# Side-chain swaps in a minibinder against a zinc-ribbon domain-containing protein

The target is a zinc-ribbon domain-containing protein from Pseudomonadota, possibly just one domain of it.

Target sequence: MALVKCHECGAEVSSKAKACPSCGAKPKRKFSVLKWGAGIFVAFIAYGAYVDSNMTPEQKAARAEARAARDAEDAKQAAEKKARDDEKACSNQTTAFVMSQSFVKQRLKAPASADFPYVTDDGVKTSYRGDCTHEVLAYVDSQNSFGAKIRTKYYVKLKNQKGTDDWRLLDIKISE

Starting binder sequence: DNEIRQAMRIARGYRKEVKKAVKYIKKNAGDDPKKIKRLISRYLRKKMRRFKKAGMSKSLRKFVINLLLGQILDLL

Co-folded model of the target and the binder:
């Protein structure tokens, strides 16, 4: 005799019990539904295999053509989704702002000291120009050669290579 | 910069969670800009604390948070 958990309260009950003594819940027919569901699934697979083995050459050709048409439509839908996703990614102004910081950081005296603002902070302006091209006007606080923290304003123009994480620097101006 | 590329990979991993957070913000703040800002700030502060506890460097956390903020703003 096995102990199972009651589906309503989680108490252990005998698998032969008519009702849970803790909560009064009747045993679910879940095993019955699962068994019937599994049986239906297996029967469906077996029926498909039987039909496939008894098909005429004309029926096999028609199925192949229908499958090819579905595959072509699925590929078209996937390509359309990818194009929308790539456009959303390349036009993302916050990503452009974060990527612009990479180009600026490379040109700082003490890049490890760099403290960049959030995209929503005052003094940060991002503009999308279309064609995956962005302009960023912002600032960074970093240490100069004497160790003093200074604020440097910058302008960056950059372009995303659509469909990739690669960004190309088009122009950079750092005020000194 | 390897750190910024790492931040981009991490932020992409949060896209589904961010979609759920934006749905919550829209439901609870409607069109009120002050409530929207407060709920965004609350979400991002919770993420910042979690990233710090997970051992992320300060710079990496800031890059990731900035990218998550951008994802939120795009969906609003």
């Amino acid at each position: 005799m096995a102990l199972v958990k009651c589906h309503e309260c989680g108490a252990e009950v005998s698998s032969k019990a008519k009702a849970c003594p803790s909560c009064g819940a009747k045993p679910k027919r879940k095993f019955s539904v699962l068994k019937w569901g599994a049986g239906i699934f297996v029967a469906f697979i077996a029926y498909g295999a039987y039909v496939d083995s008894n098909m005429t050459p004309e029926q096999k050709a028609a199925r192949a053509e229908a499958r090819a048409a579905r595959d072509a439509e699925d590929a078209k839908q996937a390509a359309e989704k990818k194009a929308r996703d790539d456009e959303k990614a390349c036009s993302n102004q916050t990503t452009a702002f974060v990527m612009s910081q990479s180009f600026v950081k490379q040109r700082l005296k003490a890049p490890a000291s760099a403290d960049f603002p959030y995209v929503t902070d005052d003094g940060v302006k991002t503009s999308y120009r279309g064609d995956c091209t962005h302009e960023v006007l912002a600032y960074v606080d970093s240490q100069n050669s004497f160790g003093a923290k200074i604020r440097t304003k910058y302008y960056v123009k950059l372009k995303n290579q659509k469909g990739t994480d690669d960004w190309r620097l088009l122009d950079i101006k750092i005020s000194e | 910069d390897n750190e910024i590329r790492q931040a981009m990979r991490i932020a992409r991993g949060y896209r589904k969670e961010v979609k759920k957070a934006v749905k919550y913000i829209k439901k609870n703040a409607g069109d009120d800009p002050k409530k929207i800002k407060r709920l965004i700030s609350r979400y991002l502060r919770k993420k910042m604390r979690r990233f710090k506890k997970a051992g992320m460097s300060k710079s990496l956390r800031k890059f990731v948070i900035n990218l998550l903020l951008g994802q939120i703003l795009d969906l609003l």

Nothing here is measured: every structure and every effect on binding comes from a structure prediction model.

## M8E

The first mutant puts glutamate in place of the binder's Met8, a helix 1 residue that rests against the target's Met99 and Asp165. The M8E variant should bind the target less tightly than its parent sequence, the starting design. The model cannot place this mutant with confidence, so there are no new contacts to interpret. A carboxylate probably fits poorly between a nonpolar methionine and another acid. Met8 stays.

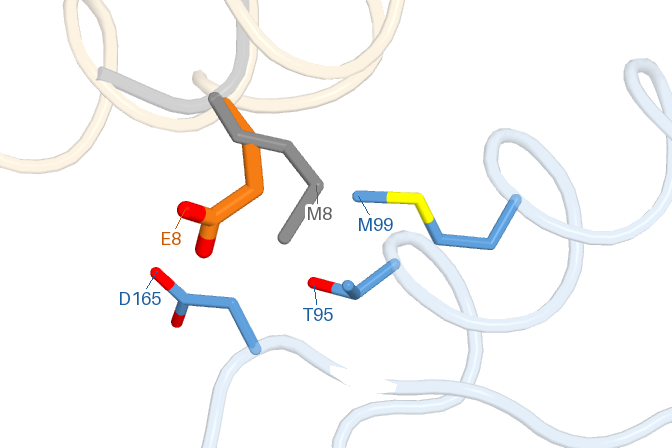
M8E beside target residues Thr95, Met99 and Asp165, with the old side chain in gray, the new one in orange and the target's residues in blue. The close-ups each come from a single predicted structure, whose polar contacts are dashed; a bond that most other predictions lack is treated as absent in the text.

## D1E/F63W

The binder's N-terminal Asp1 grazes the target's Ser102 and Lys105, while Phe63 in helix 3 grazes Val98 and Gln101. For D1E/F63W, the model expects binding to hold. Trp63 lies against Val98 and hydrogen-bonds to Gln101, the binder's Ile4 reaches the target's Met99, and Glu1 finds no lasting partner. The added contacts bring no evident net benefit, and neither swap is kept.

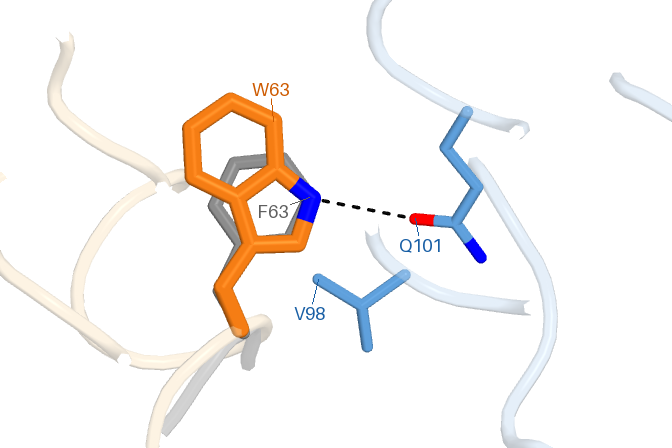
F63W with the target's Val98 and Gln101.

## I4V

Ile4, in the binder's helix 1, sits against the target's Val98 and Ser102. Introducing I4V is predicted to raise affinity for the target. Val4 keeps both partners and adds Met99. Elsewhere, the binder's Glu3 forms a salt bridge with the target's Lys105, and its Phe63 settles against Gln101. Valine is still branched and nonpolar but one carbon smaller, which may let the binder seat more snugly on the target helix. This mutant becomes the parent sequence.

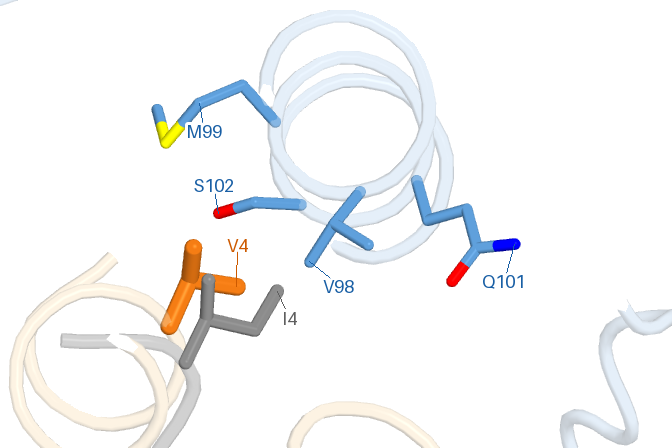
I4V among target residues Val98, Met99, Gln101 and Ser102.

## K62E/L69A

Both swaps fall in the binder's helix 3. Lys62 forms a salt bridge with the target's Asp115, hydrogen-bonds to the Phe116 backbone and lies along Tyr118, while Leu69 covers the target's Val119 and Thr120. The K62E/L69A variant is predicted to bind far less tightly than the parent sequence.

Glu62 brings a negative charge close to Asp115, and Ala69 hardly reaches Val119. The binder's Lys58 picks up Asp115, but its Glu3, Val4 and Asn66 lose the target's Lys105, Ser102 and Val98, respectively. Charge repulsion and lost nonpolar contact could both contribute, and this mutant cannot separate them. Both swaps are dropped.

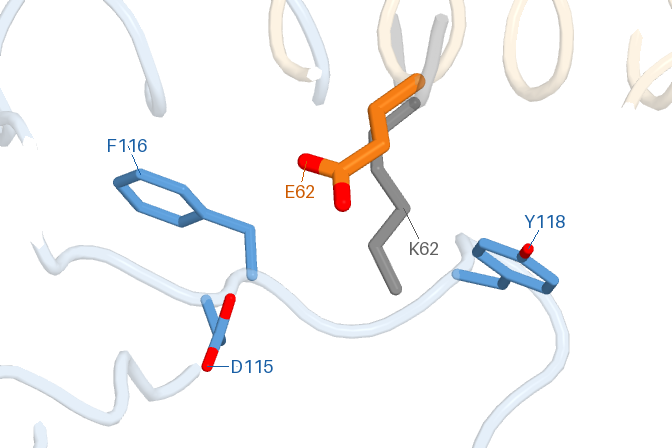
K62E next to the target's Asp115, Phe116 and Tyr118.

## R12H/L69K

Arg12, in the binder's helix 1, makes a salt bridge with the target's Asp165, and Leu69 leans on the target's Val119 and Thr120. For R12H/L69K, the model expects binding to fall sharply. His12 makes no stable contact. Lys69 touches and hydrogen-bonds to Thr120 but gives up Val119. Histidine is probably too short and too weakly charged to replace arginine, and lysine may be a poor cover for valine, though their shares of the loss are unknown. The parent sequence is unchanged.

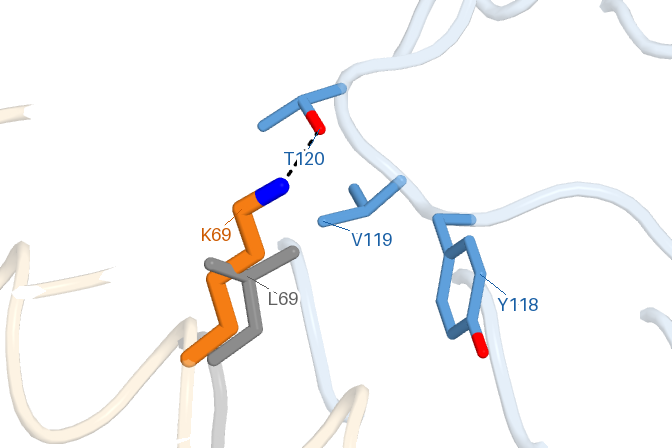
L69K with target residues Tyr118, Val119 and Thr120.

## L69N

Here the binder's Leu69, the partner of the target's Val119 and Thr120, changes alone. Introducing L69N greatly lowers the predicted affinity. Asn69 only brushes those two residues. Asparagine is close to leucine in size but polar, so this stretch of target loop seems to need a hydrophobic partner with enough reach. That reading also fits the mutants carrying alanine or lysine here. Leu69 stays.

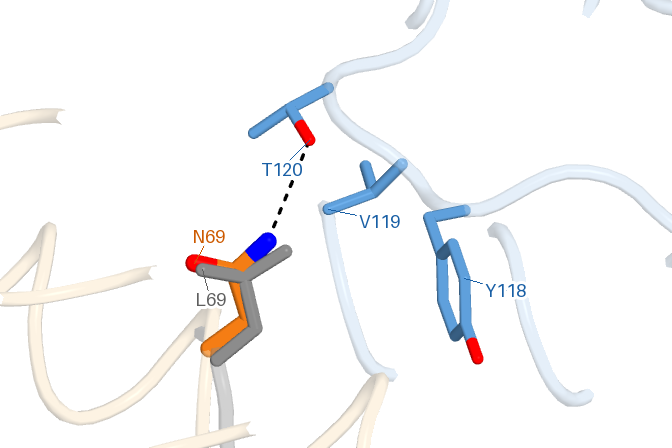
L69N near the target's Tyr118, Val119 and Thr120.

## R5K/F63S

In the parent sequence, Arg5 of helix 1 forms a salt bridge with the target's Asp166 and a hydrogen bond to the Asp165 backbone. Phe63 of helix 3 rests on the target's Val98 and Gln101. By the model's account, the R5K/F63S variant should bind more tightly than the parent sequence.

Lys5 preserves the salt bridge without the backbone bond, Ser63 only skims Val98 and Gln101, and the binder's Val4 loses the target's Ser102. These contacts do not explain the gain, and neither swap can be credited alone. Both join I4V in the parent sequence.

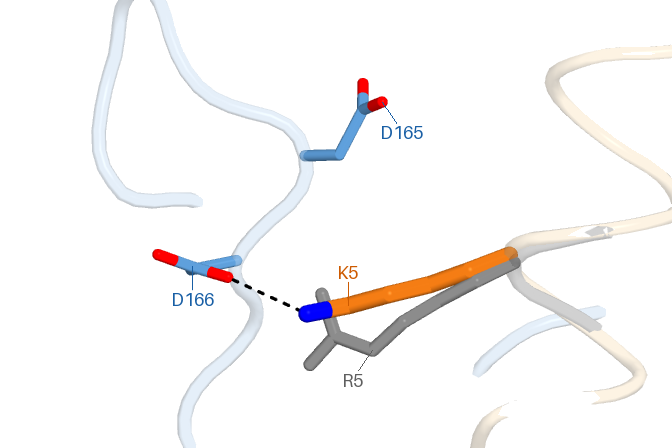
R5K with the target's Asp165 and Asp166, the old binder laid onto the new pose.

## D74N

Asp74, near the end of the binder's helix 3, hydrogen-bonds to the target's Asn92. For D74N, the model expects binding to fall. Asn74 makes only glancing contact with the target's Lys88 and Asn92, and the binder shifts. Its Leu69 comes off Val119 and Thr120, while its Asn66 moves against Val119. The carboxylate, a stronger hydrogen-bond acceptor than the amide, may pin this end of the helix and so keep Leu69 in place. Asp74 is retained.

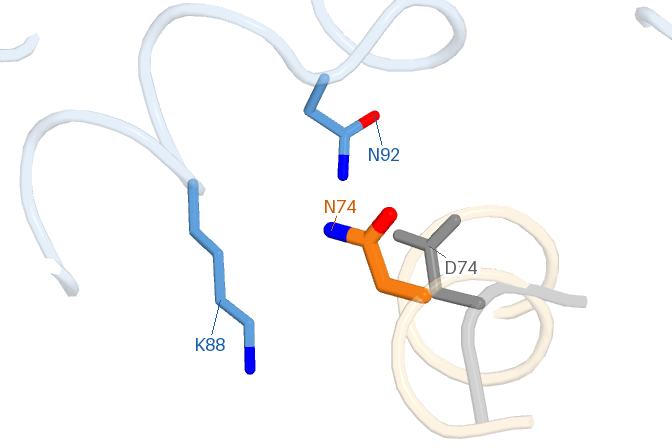
D74N beside target residues Lys88 and Asn92.

## Y43F

Tyr43 lies in the binder's helix 2 and has no consistent contact with the target. Introducing Y43F leaves the computed affinity about where it is. Phe43 does not engage the target either, so the hydroxyl probably matters little to the interface. The swap is not carried forward.

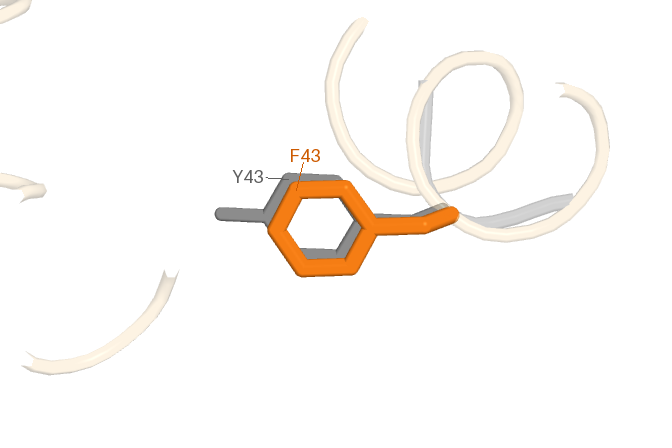
Y43F, with no target residue near enough to be drawn.

## A54M/K62G

Ala54, in the binder's helix 2, lightly touches the target's Cys20, Pro21 and Gly24. Lys62 engages the target's Asp115, Phe116 and Tyr118. The A54M/K62G variant is expected to bind about as well as the parent sequence.

Neither Met54 nor Gly62 keeps a steady hold on the target. The binder repositions, with its Lys58 pairing with Asp115, though also nearing the target's like-charged Lys149, and its Ser59 hydrogen-bonding to the target's Lys105. This new arrangement may make up for the loss of Lys62. Neither swap is adopted.

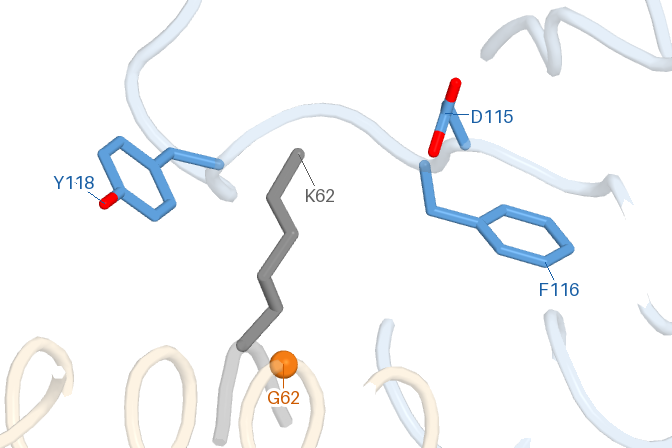
K62G with target residues Asp115, Phe116 and Tyr118.

## K62V

This mutant changes only the binder's Lys62, with its salt bridge to the target's Asp115, its bond to the Phe116 backbone and its contact with Tyr118. For K62V, the model expects binding to weaken. Val62 retains just Tyr118, and the binder's Lys58 again takes up Asp115. The lost polar contacts are the likely cost, and Lys58 alone seems unable to repay it. The glycine mutant may escape that cost through its altered pose or its second swap. Lys62 stays.

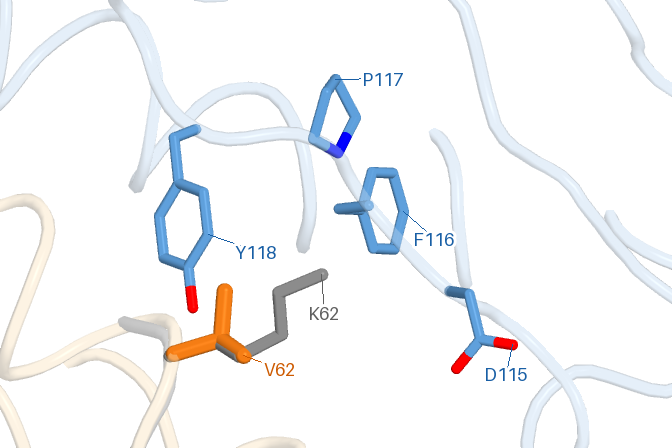
K62V alongside the target's Asp115, Phe116, Pro117 and Tyr118.

## Q6S/R12H

Both swaps are in the binder's helix 1, where Gln6 has no regular target partner and Arg12 pairs with the target's Asp165. Introducing Q6S/R12H lowers the modelled affinity. Neither Ser6 nor His12 makes lasting contact. The missing salt bridge is the likeliest reason, in line with R12H/L69K, but serine also favors helices less than glutamine does and could contribute. The parent sequence stands.

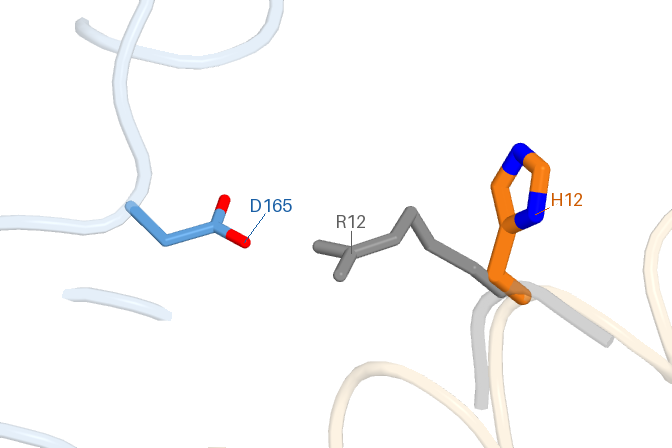
R12H with the target's Asp165.

## D1Q

Asp1, in the loop at the binder's N-terminus, now only grazes the target's Ser102. The D1Q variant is predicted to bind more tightly than the parent sequence. Gln1 lies against the target's Met99 and hydrogen-bonds to the backbone of Trp167. Glutamate, equally long, finds no such hold in D1E/F63W, which suggests that the neutral amide, able to donate a hydrogen bond, matters more than reach alone. D1Q enters the parent sequence.

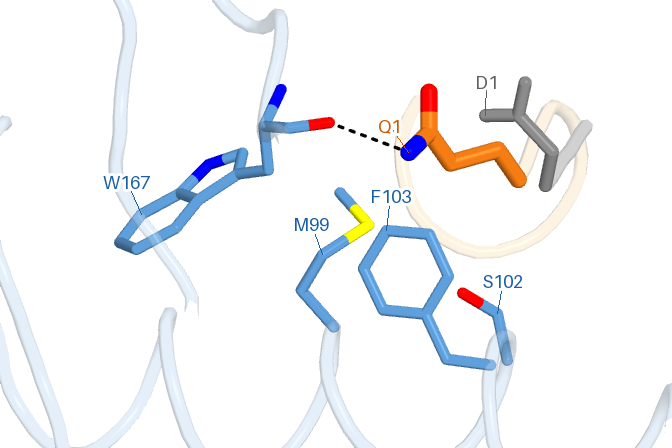
D1Q among target residues Met99, Ser102, Phe103 and Trp167.

## L67F

Leu67, in the binder's helix 3, nestles against the target's Thr95 and Val98. For L67F, the model expects binding to fall. Phe67 touches the same residues, but the binder's Met8 loses the contact it has with Thr95 in the parent sequence. The larger, rigid ring may crowd a spot where both binder helices meet the target helix. Leu67 is kept.

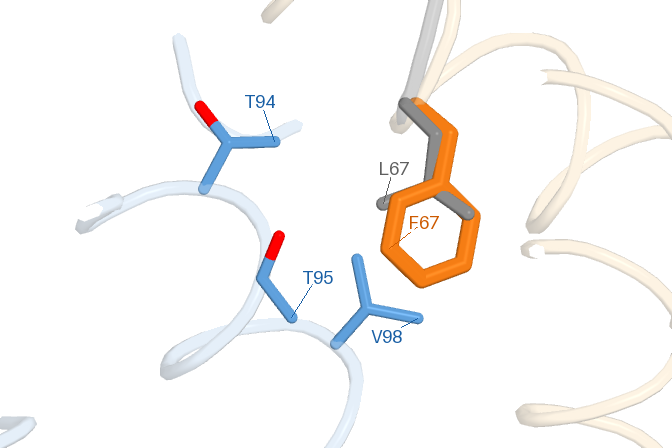
L67F next to the target's Thr94, Thr95 and Val98.

## S59N/I65L

In the binder's helix 3, Ser59 is in marginal contact with the target's Lys105, as Ile65 is with Tyr118. Introducing S59N/I65L keeps the predicted affinity about level. Asn59 skims the target's Lys105, Pro111 and Ala114, and Leu65 still only brushes Tyr118. The binder's Asn66 and Leu69 add contacts with the target's Phe97 and Tyr118, respectively. These mild swaps at the rim probably change too little to matter, and neither is kept.

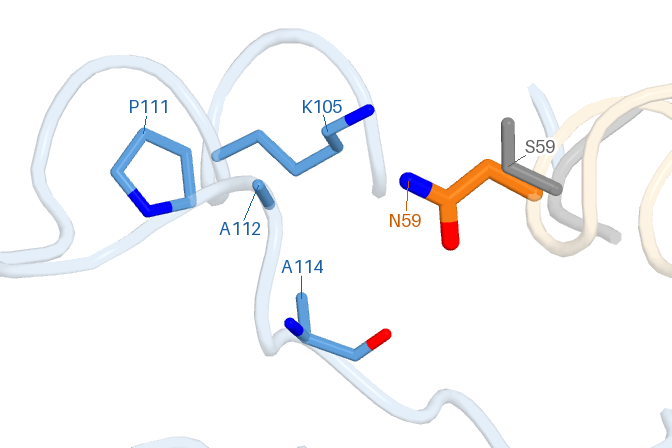
S59N with target residues Lys105, Pro111, Ala112 and Ala114.

## D1Q/I4V/R5K/F63S

The best design overall carries D1Q/I4V/R5K/F63S. It is predicted to bind far better than the starting design, and its interface is modelled with confidence.

Final binder sequence: QNEVKQAMRIARGYRKEVKKAVKYIKKNAGDDPKKIKRLISRYLRKKMRRFKKAGMSKSLRKSVINLLLGQILDLL

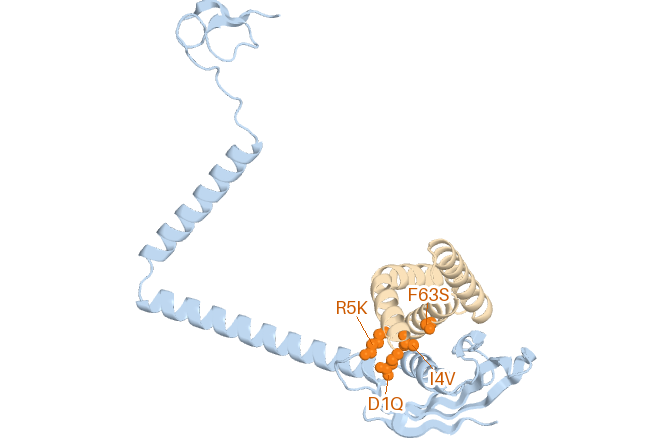
The whole final complex, with the target in pale blue, the binder in pale orange and the side chains that differ from the start as orange spheres.

## What this target wants from a binder

Against the target helix bearing Thr95, Val98 and Met99, the predictions favor nonpolar side chains without excess bulk: the binder's Val4, Met8 and Leu67. Beside these, they favor a neutral amide at binder position 1 for the target's Trp167 backbone, and positive charges at positions 5 and 12 for Asp166 and Asp165, though neither charge is tested alone.

Along the target loop from Asp115 to Thr120, the favored binder offers Lys62 for the acid and nearby backbone, and hydrophobic Leu69 for Val119 and Thr120. Its Asn66, never swapped, bonds to the Val119 backbone, and its Asp74 holds the target's Asn92. Binder position 63 does not appear to need an aromatic ring.

In the binder, the predictions argue against a polar residue at 69 above all, and also against an acid at 8, valine at 62, phenylalanine at 67 and asparagine at 74. Histidine at 12, glutamate at 62 and alanine at 69 look unfavorable too, but only on the evidence of paired swaps.